User: The target is a TetR/AcrR family transcriptional regulator from Streptomyces.

Target sequence: MTRGFTRRRIKQTALKLFRDQGYDKTSLREIAEHLDVTKAAVYYHFKTKEGILAELFDEHLEPVEDVIAWAEGQLPGLSTRQEALRRYEAALSHAAPLLAILQENHGVLRDLAVGAAYRDLWTRALTLFRDPEADLAGQLRSITALVAVHAAPRALEDAKGSVEDKRRAALAVGLDLLTSADSGDRPTSSTTSMDTGSSDPPHRSAPVPALEMRDAPPHRA

Starting minibinder: MSIKEKIEENKRLREIIKAILKYLAKIAETSSDPREKKAARFLYYNFYLIYYYLKKQEKKDEKKAKK

Predicted structure:
């Protein structure tokens, strides 16, 4: 019972430091200092900060894993995707502090086990929502629904409204997009340029911008 | 839809995502607002994972089309 109290305090402190100053800039010594314990006391529980992050990942992302696994066991279809999106949004709310760390430190974490696990979650989520047999607009709507739920609360951080209002709005938009993707219904909106394909850019030869291009870890974004 | 058509649609989608990534990278690099830069980096990673997934799917489908 009390055996996990110090381990829990280490994880809570590490989570805060990873968020506030970055994963790469946080050390086991610094965690110990914030707890007013020796580095050896922290080291007794966790040999590395990667070990701390792995436990935080398991704890915070378990609800997300559960939703994805549940959805993978269901019959495919709109109602399954809608229910999956509702559950996914709720699970993301629980996981939000860790997701921020993973996303803001992705260059450093990319080649670590937690980075691979996070990519797996994204890949499985995309597979649930994207129908590769749908037309381009339908696929884009489904992808946008997932991104809206994932990103909108943080992207709207400075907008008026509570976190709950932003989550609710993101979910409502996401559900509308899923419905439109399934029906093939295409609104006669003025947003035509998004459907014309590539605009400017680095054409087919170059993949993604420099933030993505690298060969060897560690990488600082 | 034929395998060739799926590959072509996947390429078009990947190019749309790539354009979004380039735009977000520009904001992350050039914005004077620290919160805007942070939001752009956050969104970039989300879209980067989509781009990576689409690229992997394209390679799998191209292998199928060679048969």
């Amino acid at each position: 019972m009390t055996r996990g109290f110090t381990r829990r305090r280490i994880k809570q402190t590490a989570l805060k430091l990873f968020r506030d100053q970055g994963y790469d800039k946080t050390s086991l010594r610094e965690i110990a200092e914030h707890l007013d314990v020796t580095k050896a006391a922290v080291y007794y529980h966790f040999k590395t900060k990667e070990g701390i992050l792995a436990e935080l990942f398991d704890e915070h992302l378990e609800p997300v894993e559960d939703v994805i696994a549940w959805a993978e066991g269901q019959l495919p279809g709109l109602s399954t995707r809608q229910e999956a999106l509702r559950r996914y949004e709720a699970a993301l709310s629980h996981a939000a502090p860790l997701l921020a760390i993973l996303q803001e430190n992705h260059g450093v974490l990319r080649d670590l086990a937690v980075g691979a696990a996070y990519r797996d979650l994204w890949t499985r989520a995309l597979t649930l929502f994207r129908d590769p047999e749908a037309d381009l607009a339908g696929q884009l709507r489904s992808i946008t629904a997932l991104v809206a739920v994932h990103a909108a609360p943080r992207a709207l951080e400075d907008a008026k409204g509570s976190v709950e209002d932003k989550r609710r709005a993101a979910l409502a938009v996401g559900l509308d997009l899923l419905t439109s993707a399934d029906s093939g219904d295409r609104p006669t909106s003025s947003t035509t340029s998004m459907d014309t394909g590539s605009s400017d850019p680095p054409h087919r030869s170059a993949p993604v911008p420099a933030l993505e291009m690298r060969d060897a870890p560690p990488h600082r974004a | 839809m034929s395998i060739k058509e799926k590959i072509e649609e996947n390429k078009r989608l990947r190019e749309i995502i790539k354009a979004i990534l380039k735009y977000l990278a520009k904001i992350a690099e050039t914005s004077s607002d620290p919160r805007e830069k942070k939001a752009a980096r956050f969104l970039y990673y989300n879209f980067y994972l989509i781009y990576y997934y689409l690229k992997k799917q394209e390679k799998k489908d191209e292998k199928k089309a060679k048969k």

Structures and outcomes alike come from comparing computed models, not from measurements.

The first trial is Ile16Thr + Asn46Phe, in binder helices 1 and 2, where neither original residue has reliable contacts. Good or bad for binding?

Expert: Neither, by prediction. The binder cannot be placed with confidence before or after, and the start remains the reference, the design each trial builds on.

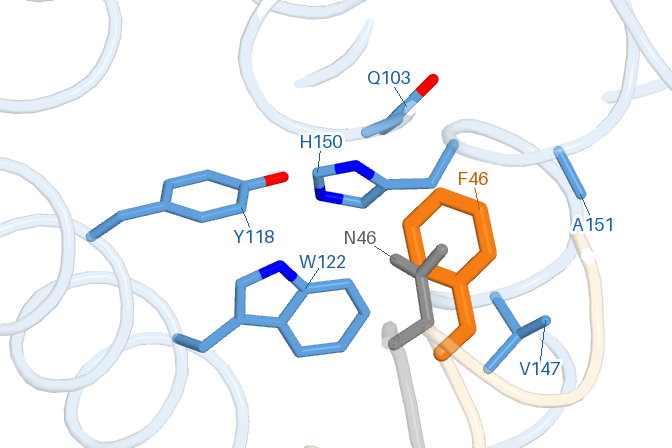
Asn46Phe, with the old side chain gray, the new one orange, and target residues including Trp122, Val147 and His150 blue. The close-ups each come from a single predicted structure, whose polar contacts are dashed; the text counts only contacts that most of the models share.

User: Lys22Asp + Leu54Ala, one swap in each helix, would impair recognition of the target. True?

Expert: True, predicted recognition is impaired. The pair reverses a charge and trims a hydrophobic side chain, but there is no dependable pose to explain the loss.

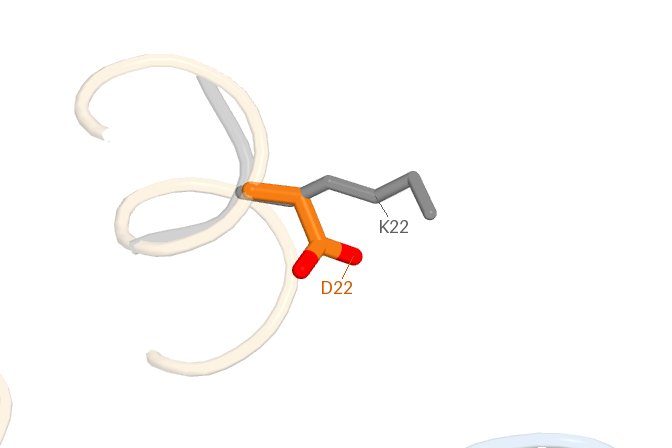
Lys22Asp, with the old binder overlaid on the new pose and no target residue near enough to draw.

User: Does Arg35Lys + Lys38Arg, in helix 2, strengthen or weaken the complex?

Expert: It is predicted to do neither. Both positions stay positively charged, and the docking stays uncertain.

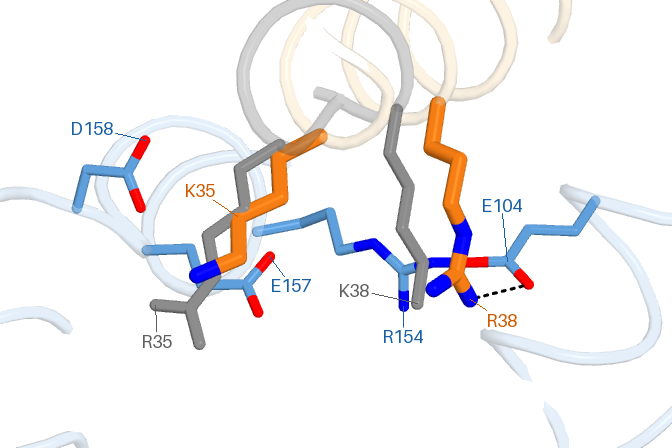
Arg35Lys + Lys38Arg, with target Glu104, Arg154, Glu157 and Asp158.

User: Give me a call on Lys22Arg + Arg35Leu: keep, cut, or indifferent?

Expert: Indifferent; predicted binding is flat. Conserving one charge and removing the other still leaves the binder without a settled position.

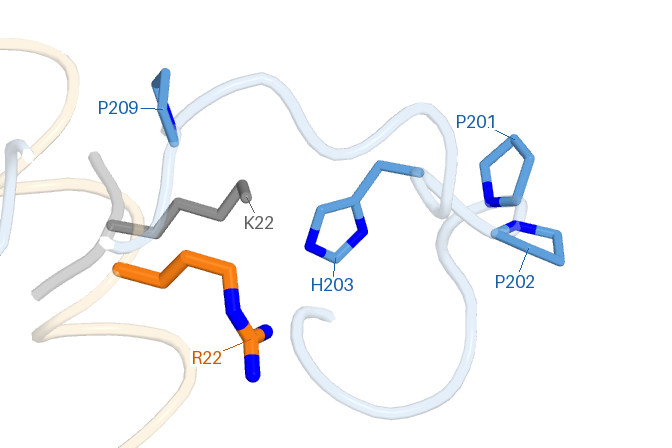
Lys22Arg, with target Pro201, Pro202, His203 and Pro209.

User: Phe42Thr + Ile50Val shrinks two helix 2 residues that have no established partners. Good or bad?

Expert: Good, by a large predicted margin, and this becomes the reference. A defined pose appears, with Thr42 against target Arg154 and Ala155, and Val50 against target Leu126 and Ile143. Smaller side chains may let the helix sit closer, though neither swap is tested alone.

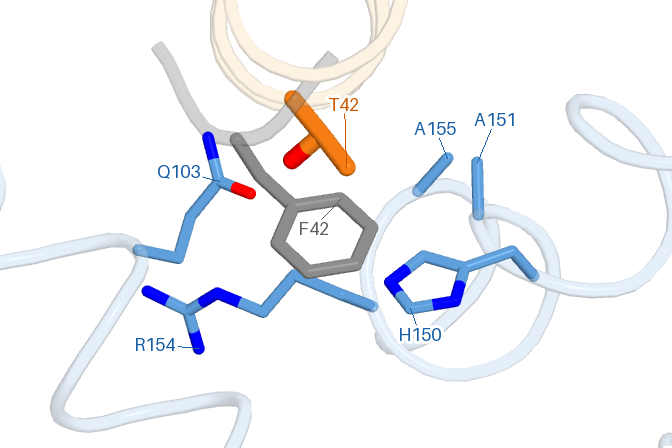
Phe42Thr, with target residues including Gln103, Arg154 and Ala155.

User: Next is Leu13Phe + Leu54Ser. In helix 1, Leu13 nestles among target Leu136, Gln139, Leu140 and Ile143, while Leu54 grazes target Arg130. The pair would impair recognition. True?

Expert: True, predicted recognition suffers badly, and the defined pose is lost. Phenylalanine may crowd a patch that suits leucine. However, both trials that shrink Leu54 fare worse, so that position may also matter.

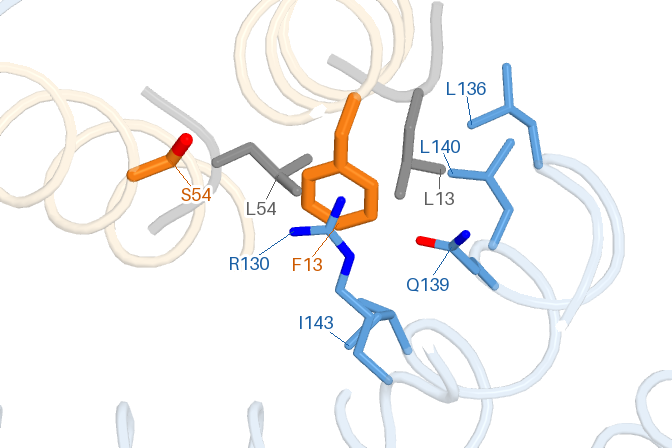
Leu13Phe + Leu54Ser, with target Arg130, Leu136, Gln139, Leu140 and Ile143.

User: Does Ile17Leu + Ser31Val strengthen or weaken the complex? Ile17, in helix 1, brushes target Leu140, and the binder's loop residue Ser31 has no lasting contact.

Expert: It weakens the modelled complex. Neither new residue holds the target, and the binder shifts. Its Asn10 loses a hydrogen bond to target Arg130, although its Tyr53 gains one to target Thr127. The harm may be indirect, through how the helices sit.

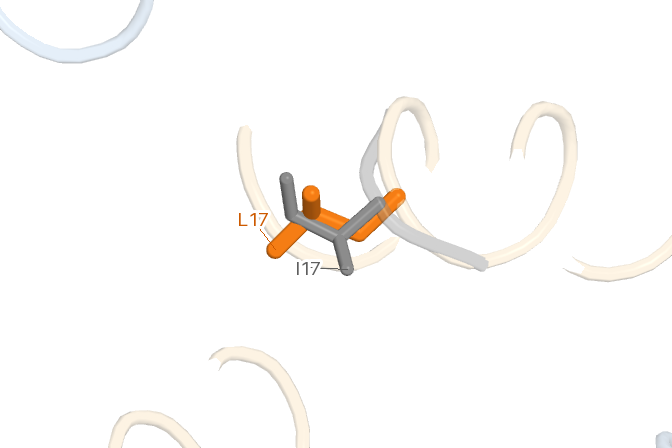
Ile17Leu, with the old binder overlaid on the new pose and no target residue within drawing range.

User: Keep, cut, or indifferent on Lys18Arg + Tyr44Val? Lys18, in helix 1, has no regular partner, and Tyr44, in helix 2, rests on target Leu211.

Expert: Indifferent; expected binding is flat. In a shifted pose, Arg18 hydrogen-bonds to the backbone of target Ala206. Val44 still reaches target Leu211, suggesting that this contact needs no ring.

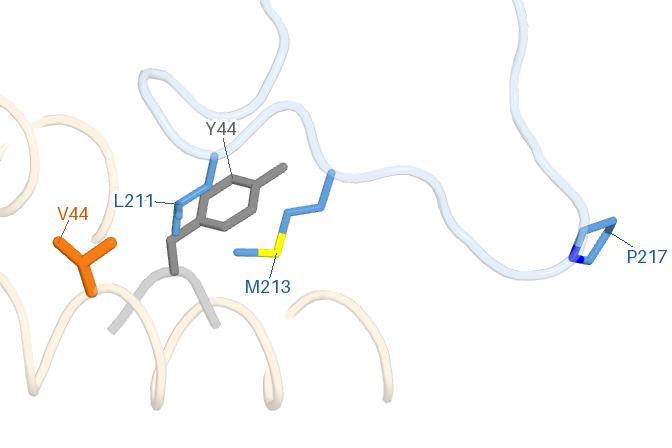
Tyr44Val, with target Leu211, Met213 and Pro217.

User: Lys37Leu + Leu49Ile changes helix 2, where Lys37 has no stable contact and Leu49 lies against target Tyr118 and Trp122. Good or bad?

Expert: Bad, the predictions say. Ile49 retains target Trp122 but loses Tyr118, and as the pose moves, binder Tyr52 leaves target Arg119. A side chain branching nearer the backbone may span this aromatic patch less well, though Lys37Leu could contribute.

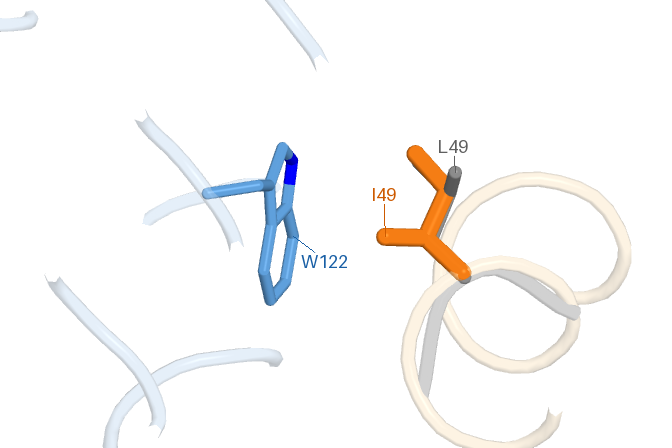
Leu49Ile beside target Trp122, with the old binder overlaid on the new pose.

User: Lys22Glu + Tyr53Ala would impair recognition. True? Lys22 has no steady partner, while Tyr53, in helix 2, covers target Thr123, Leu126 and Arg130.

Expert: Not true; predicted recognition stays steady. Ala53 still meets target Thr123 and Leu126, and Glu22 skims target Val208 and Pro209. The binder resettles with its Leu54 on target Leu126, perhaps compensating for the missing ring.

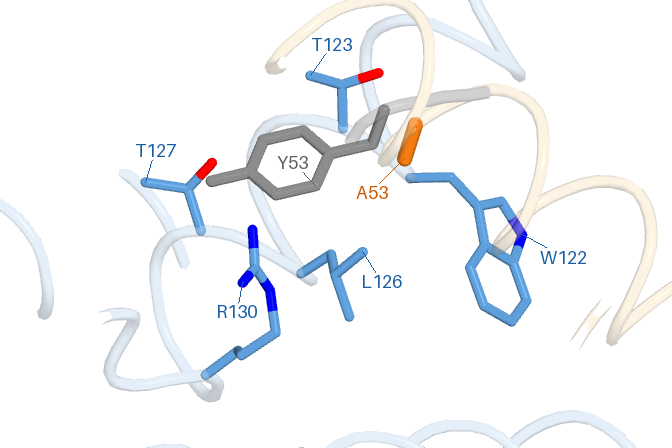
Tyr53Ala, with target residues including Thr123, Leu126 and Arg130.

User: Does Ser31His + Ser32Thr strengthen or weaken the complex? Neither loop serine consistently touches the target.

Expert: It does neither in the models. The pose moves, but the new residues are no more engaged than the old, which probably explains the indifference.

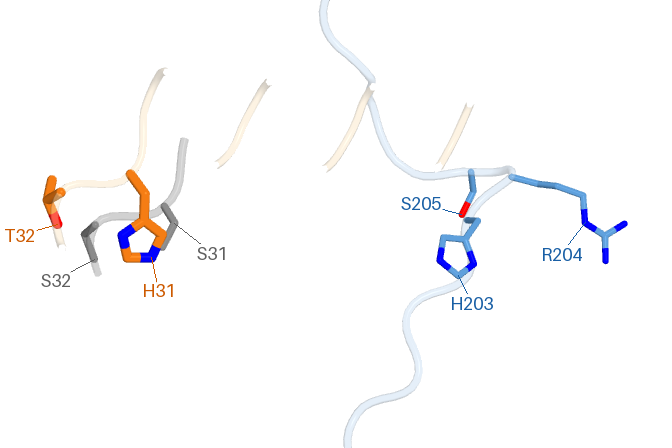
Ser31His + Ser32Thr, with target His203, Arg204 and Ser205.

User: Give me a call on Met1Ser + Glu9Gln + Tyr45Asp. The terminal Met1 touches target Glu133. Glu9, in helix 1, leans on target Leu136 and hydrogen-bonds to its backbone. Tyr45, in helix 2, meets target Gln103, His106 and Tyr118.

Expert: Indifferent; computed binding is flat. Ser1 makes a backbone hydrogen bond to target Glu133, and Gln9 stays on target Leu136 while bonding to the backbone of Ala134. Asp45 keeps only target His106. New packing of binder Thr42 and Asn46 against target Ala151 may offset the lost contacts.

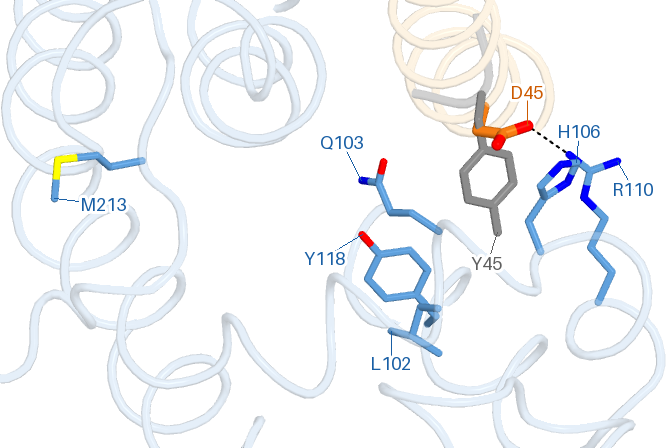
Tyr45Asp, with target residues including Gln103, His106 and Tyr118.

User: Good or bad: Lys4Glu + Tyr48Asp? Lys4, in helix 1, lacks a regular partner, and Tyr48, in helix 2, lies on target Met213, Ala216 and Pro217.

Expert: Neither good nor bad for predicted binding. Neither acid makes a lasting target contact, so the packing of Tyr48 looks dispensable.

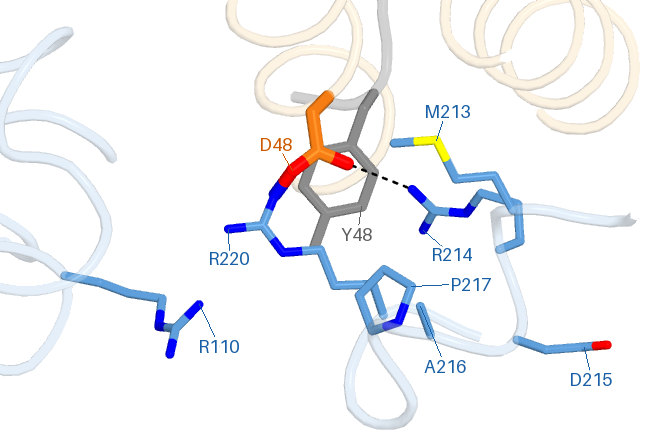
Tyr48Asp, with target residues including Met213, Ala216 and Pro217.

User: Phe47Leu + Tyr53Phe would impair recognition. True? In helix 2, Phe47 sits against target Val147, and Tyr53 against target Thr123, Leu126 and Arg130.

Expert: True, and the predicted loss is large. Leu47 falls out of contact, Phe53 loses target Thr123, and the shifted helix gives up packing at target Tyr118, Arg119 and Ala155. Since position 53 tolerates alanine in another pairing, lost reach at 47 is the likelier cause.

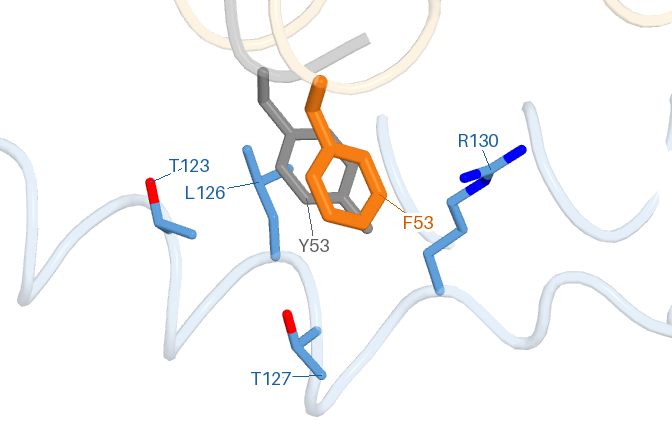
Tyr53Phe, with target Thr123, Leu126, Thr127 and Arg130.

User: Does Lys6His + Glu9Val, in helix 1, strengthen or weaken the complex? Lys6 forms a salt bridge with target Glu133, and Glu9 has its packing and hydrogen bond at target Leu136.

Expert: It strengthens the predicted complex and becomes the reference. His6 lies against target Pro132 and hydrogen-bonds to its backbone, while Val9 stays on target Leu136. In the adjusted pose, binder Tyr53 hydrogen-bonds to target Arg130. Valine plausibly suits a leucine neighbour better than glutamate or glutamine does, but the credit cannot be divided between the swaps.

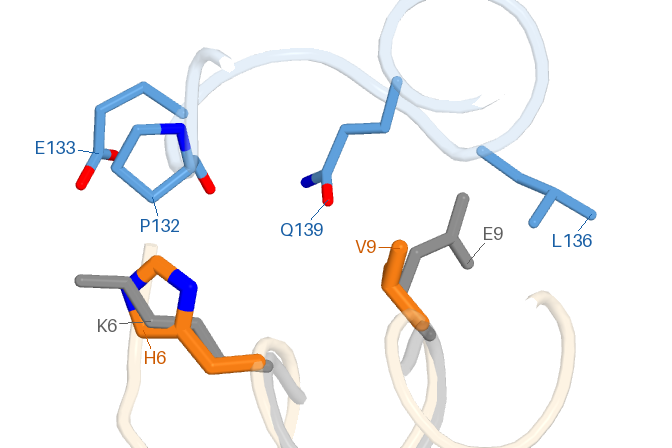
Lys6His + Glu9Val, with target Pro132, Glu133, Leu136 and Gln139, and the old binder overlaid on the new pose.

User: Keep, cut, or indifferent on Glu36Arg + Tyr45Phe, in helix 2? Glu36 has no persistent contact, and Tyr45 touches target Gln103, His106 and Tyr118.

Expert: Keep; predicted binding improves, making this the reference. Phe45 contacts target Leu102, Gln103, Leu109 and Tyr118, so losing the hydroxyl may help the ring settle among leucines. Binder Thr42 gains a hydrogen bond to target Gln103, and binder Lys38 moves away from the like charge of target Arg154. Arg36 finds no steady partner, though it could act indirectly.

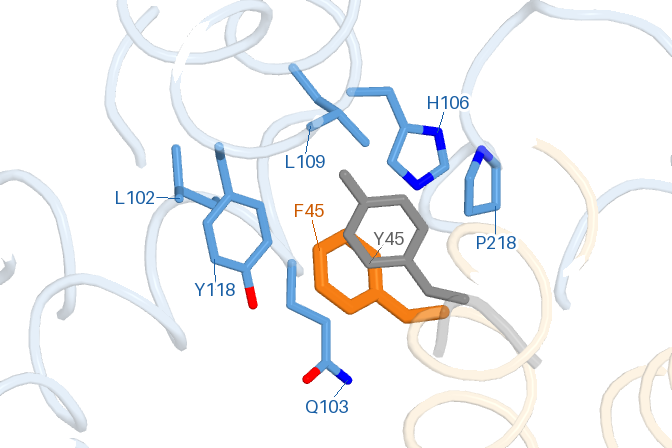
Tyr45Phe, with target residues including Leu102, Gln103, Leu109 and Tyr118.

User: Good or bad: Phe47Trp + Leu49Phe + Glu62Lys, all in helix 2? Phe47 touches target Val147, Leu49 now meets target Tyr118, Arg119 and Trp122, and the binder's Glu62 is unengaged.

Expert: Good, by prediction, and all three enter the reference. Trp47 spreads across target Ile143, Thr144 and Val147, while Phe49 adds target Leu109 to the leucine's contacts. Lys62 remains unengaged. The larger rings probably fill these surfaces better, consistent with the poorer trials containing Leu47 or Ile49, though no swap is isolated.

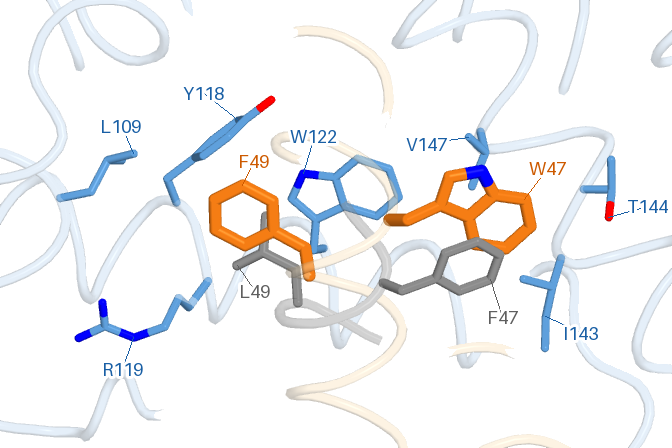
Phe47Trp + Leu49Phe, with target residues including Leu109, Tyr118, Trp122, Ile143 and Val147.

User: Arg12Gly + Tyr48Asp would impair recognition. True? Arg12, in helix 1, rests on target Leu136, and Tyr48 on target Met213.

Expert: Not true; modelled recognition holds steady, and the reference stands. Gly12 only grazes target Leu136, and Asp48 just reaches target His106. Binder Asn10 loses its hydrogen bond to target Arg130 as binder Tyr53 gains one to target Thr127. Neither replaced side chain seems essential.

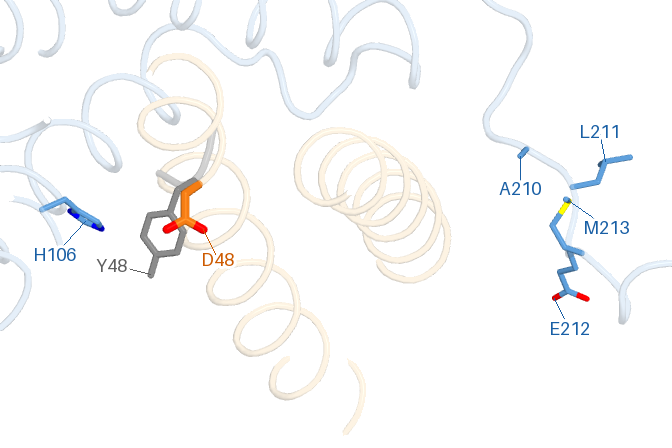
Tyr48Asp, with target residues including His106, Leu211 and Met213.

User: Which design is best overall, and what does this target want from a binder?

Expert: The best carries Lys6His + Glu9Val + Glu36Arg + Phe42Thr + Tyr45Phe + Phe47Trp + Leu49Phe + Ile50Val + Glu62Lys. Its predicted binding is far better than the start's, with a confidently modelled interface.

Final sequence: MSIKEHIEVNKRLREIIKAILKYLAKIAETSSDPRRKKAARTLYFNWYFVYYYLKKQEKKDKKKAKK

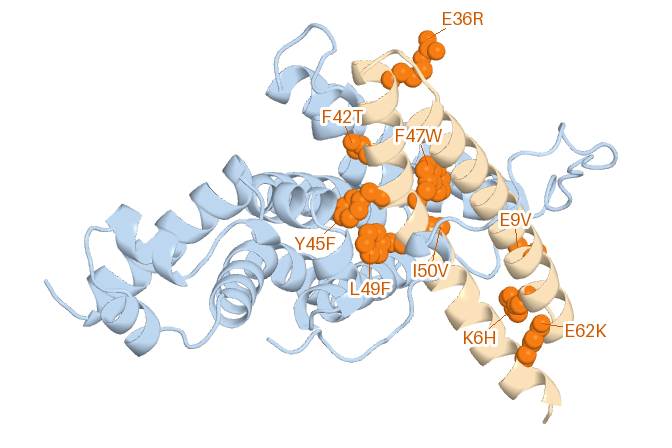
The final complex, with the target pale blue, the binder pale orange and side chains that differ from the start as orange spheres.

The predictions favor a helix 2 that combines compact residues with large rings. The compact ones are threonine at 42, beside target Gln103, Arg154 and Ala155, and valine at 50, on target Leu126 and Ile143. The rings are phenylalanines at 45 and 49, around target Leu109 and Tyr118, and tryptophan at 47, over target Ile143, Thr144 and Val147.

On helix 1, they favor aliphatic Val9 and Leu13 against target Leu136. Polar contacts complete the modelled interface: binder His6 bonds to target Pro132 and Glu133, binder Asn10 and Tyr53 bond to target Arg130, and binder Lys38 pairs with target Glu157. Binder positions 12, 44 and 48 appear forgiving.

Because the swaps come in groups, each preference is an inference. With that caution, the predictions argue against restoring the bulkier pair at 42 and 50, shrinking 47, placing isoleucine at 49, combining Leu17 with Val31, or enlarging 13 while trimming 54.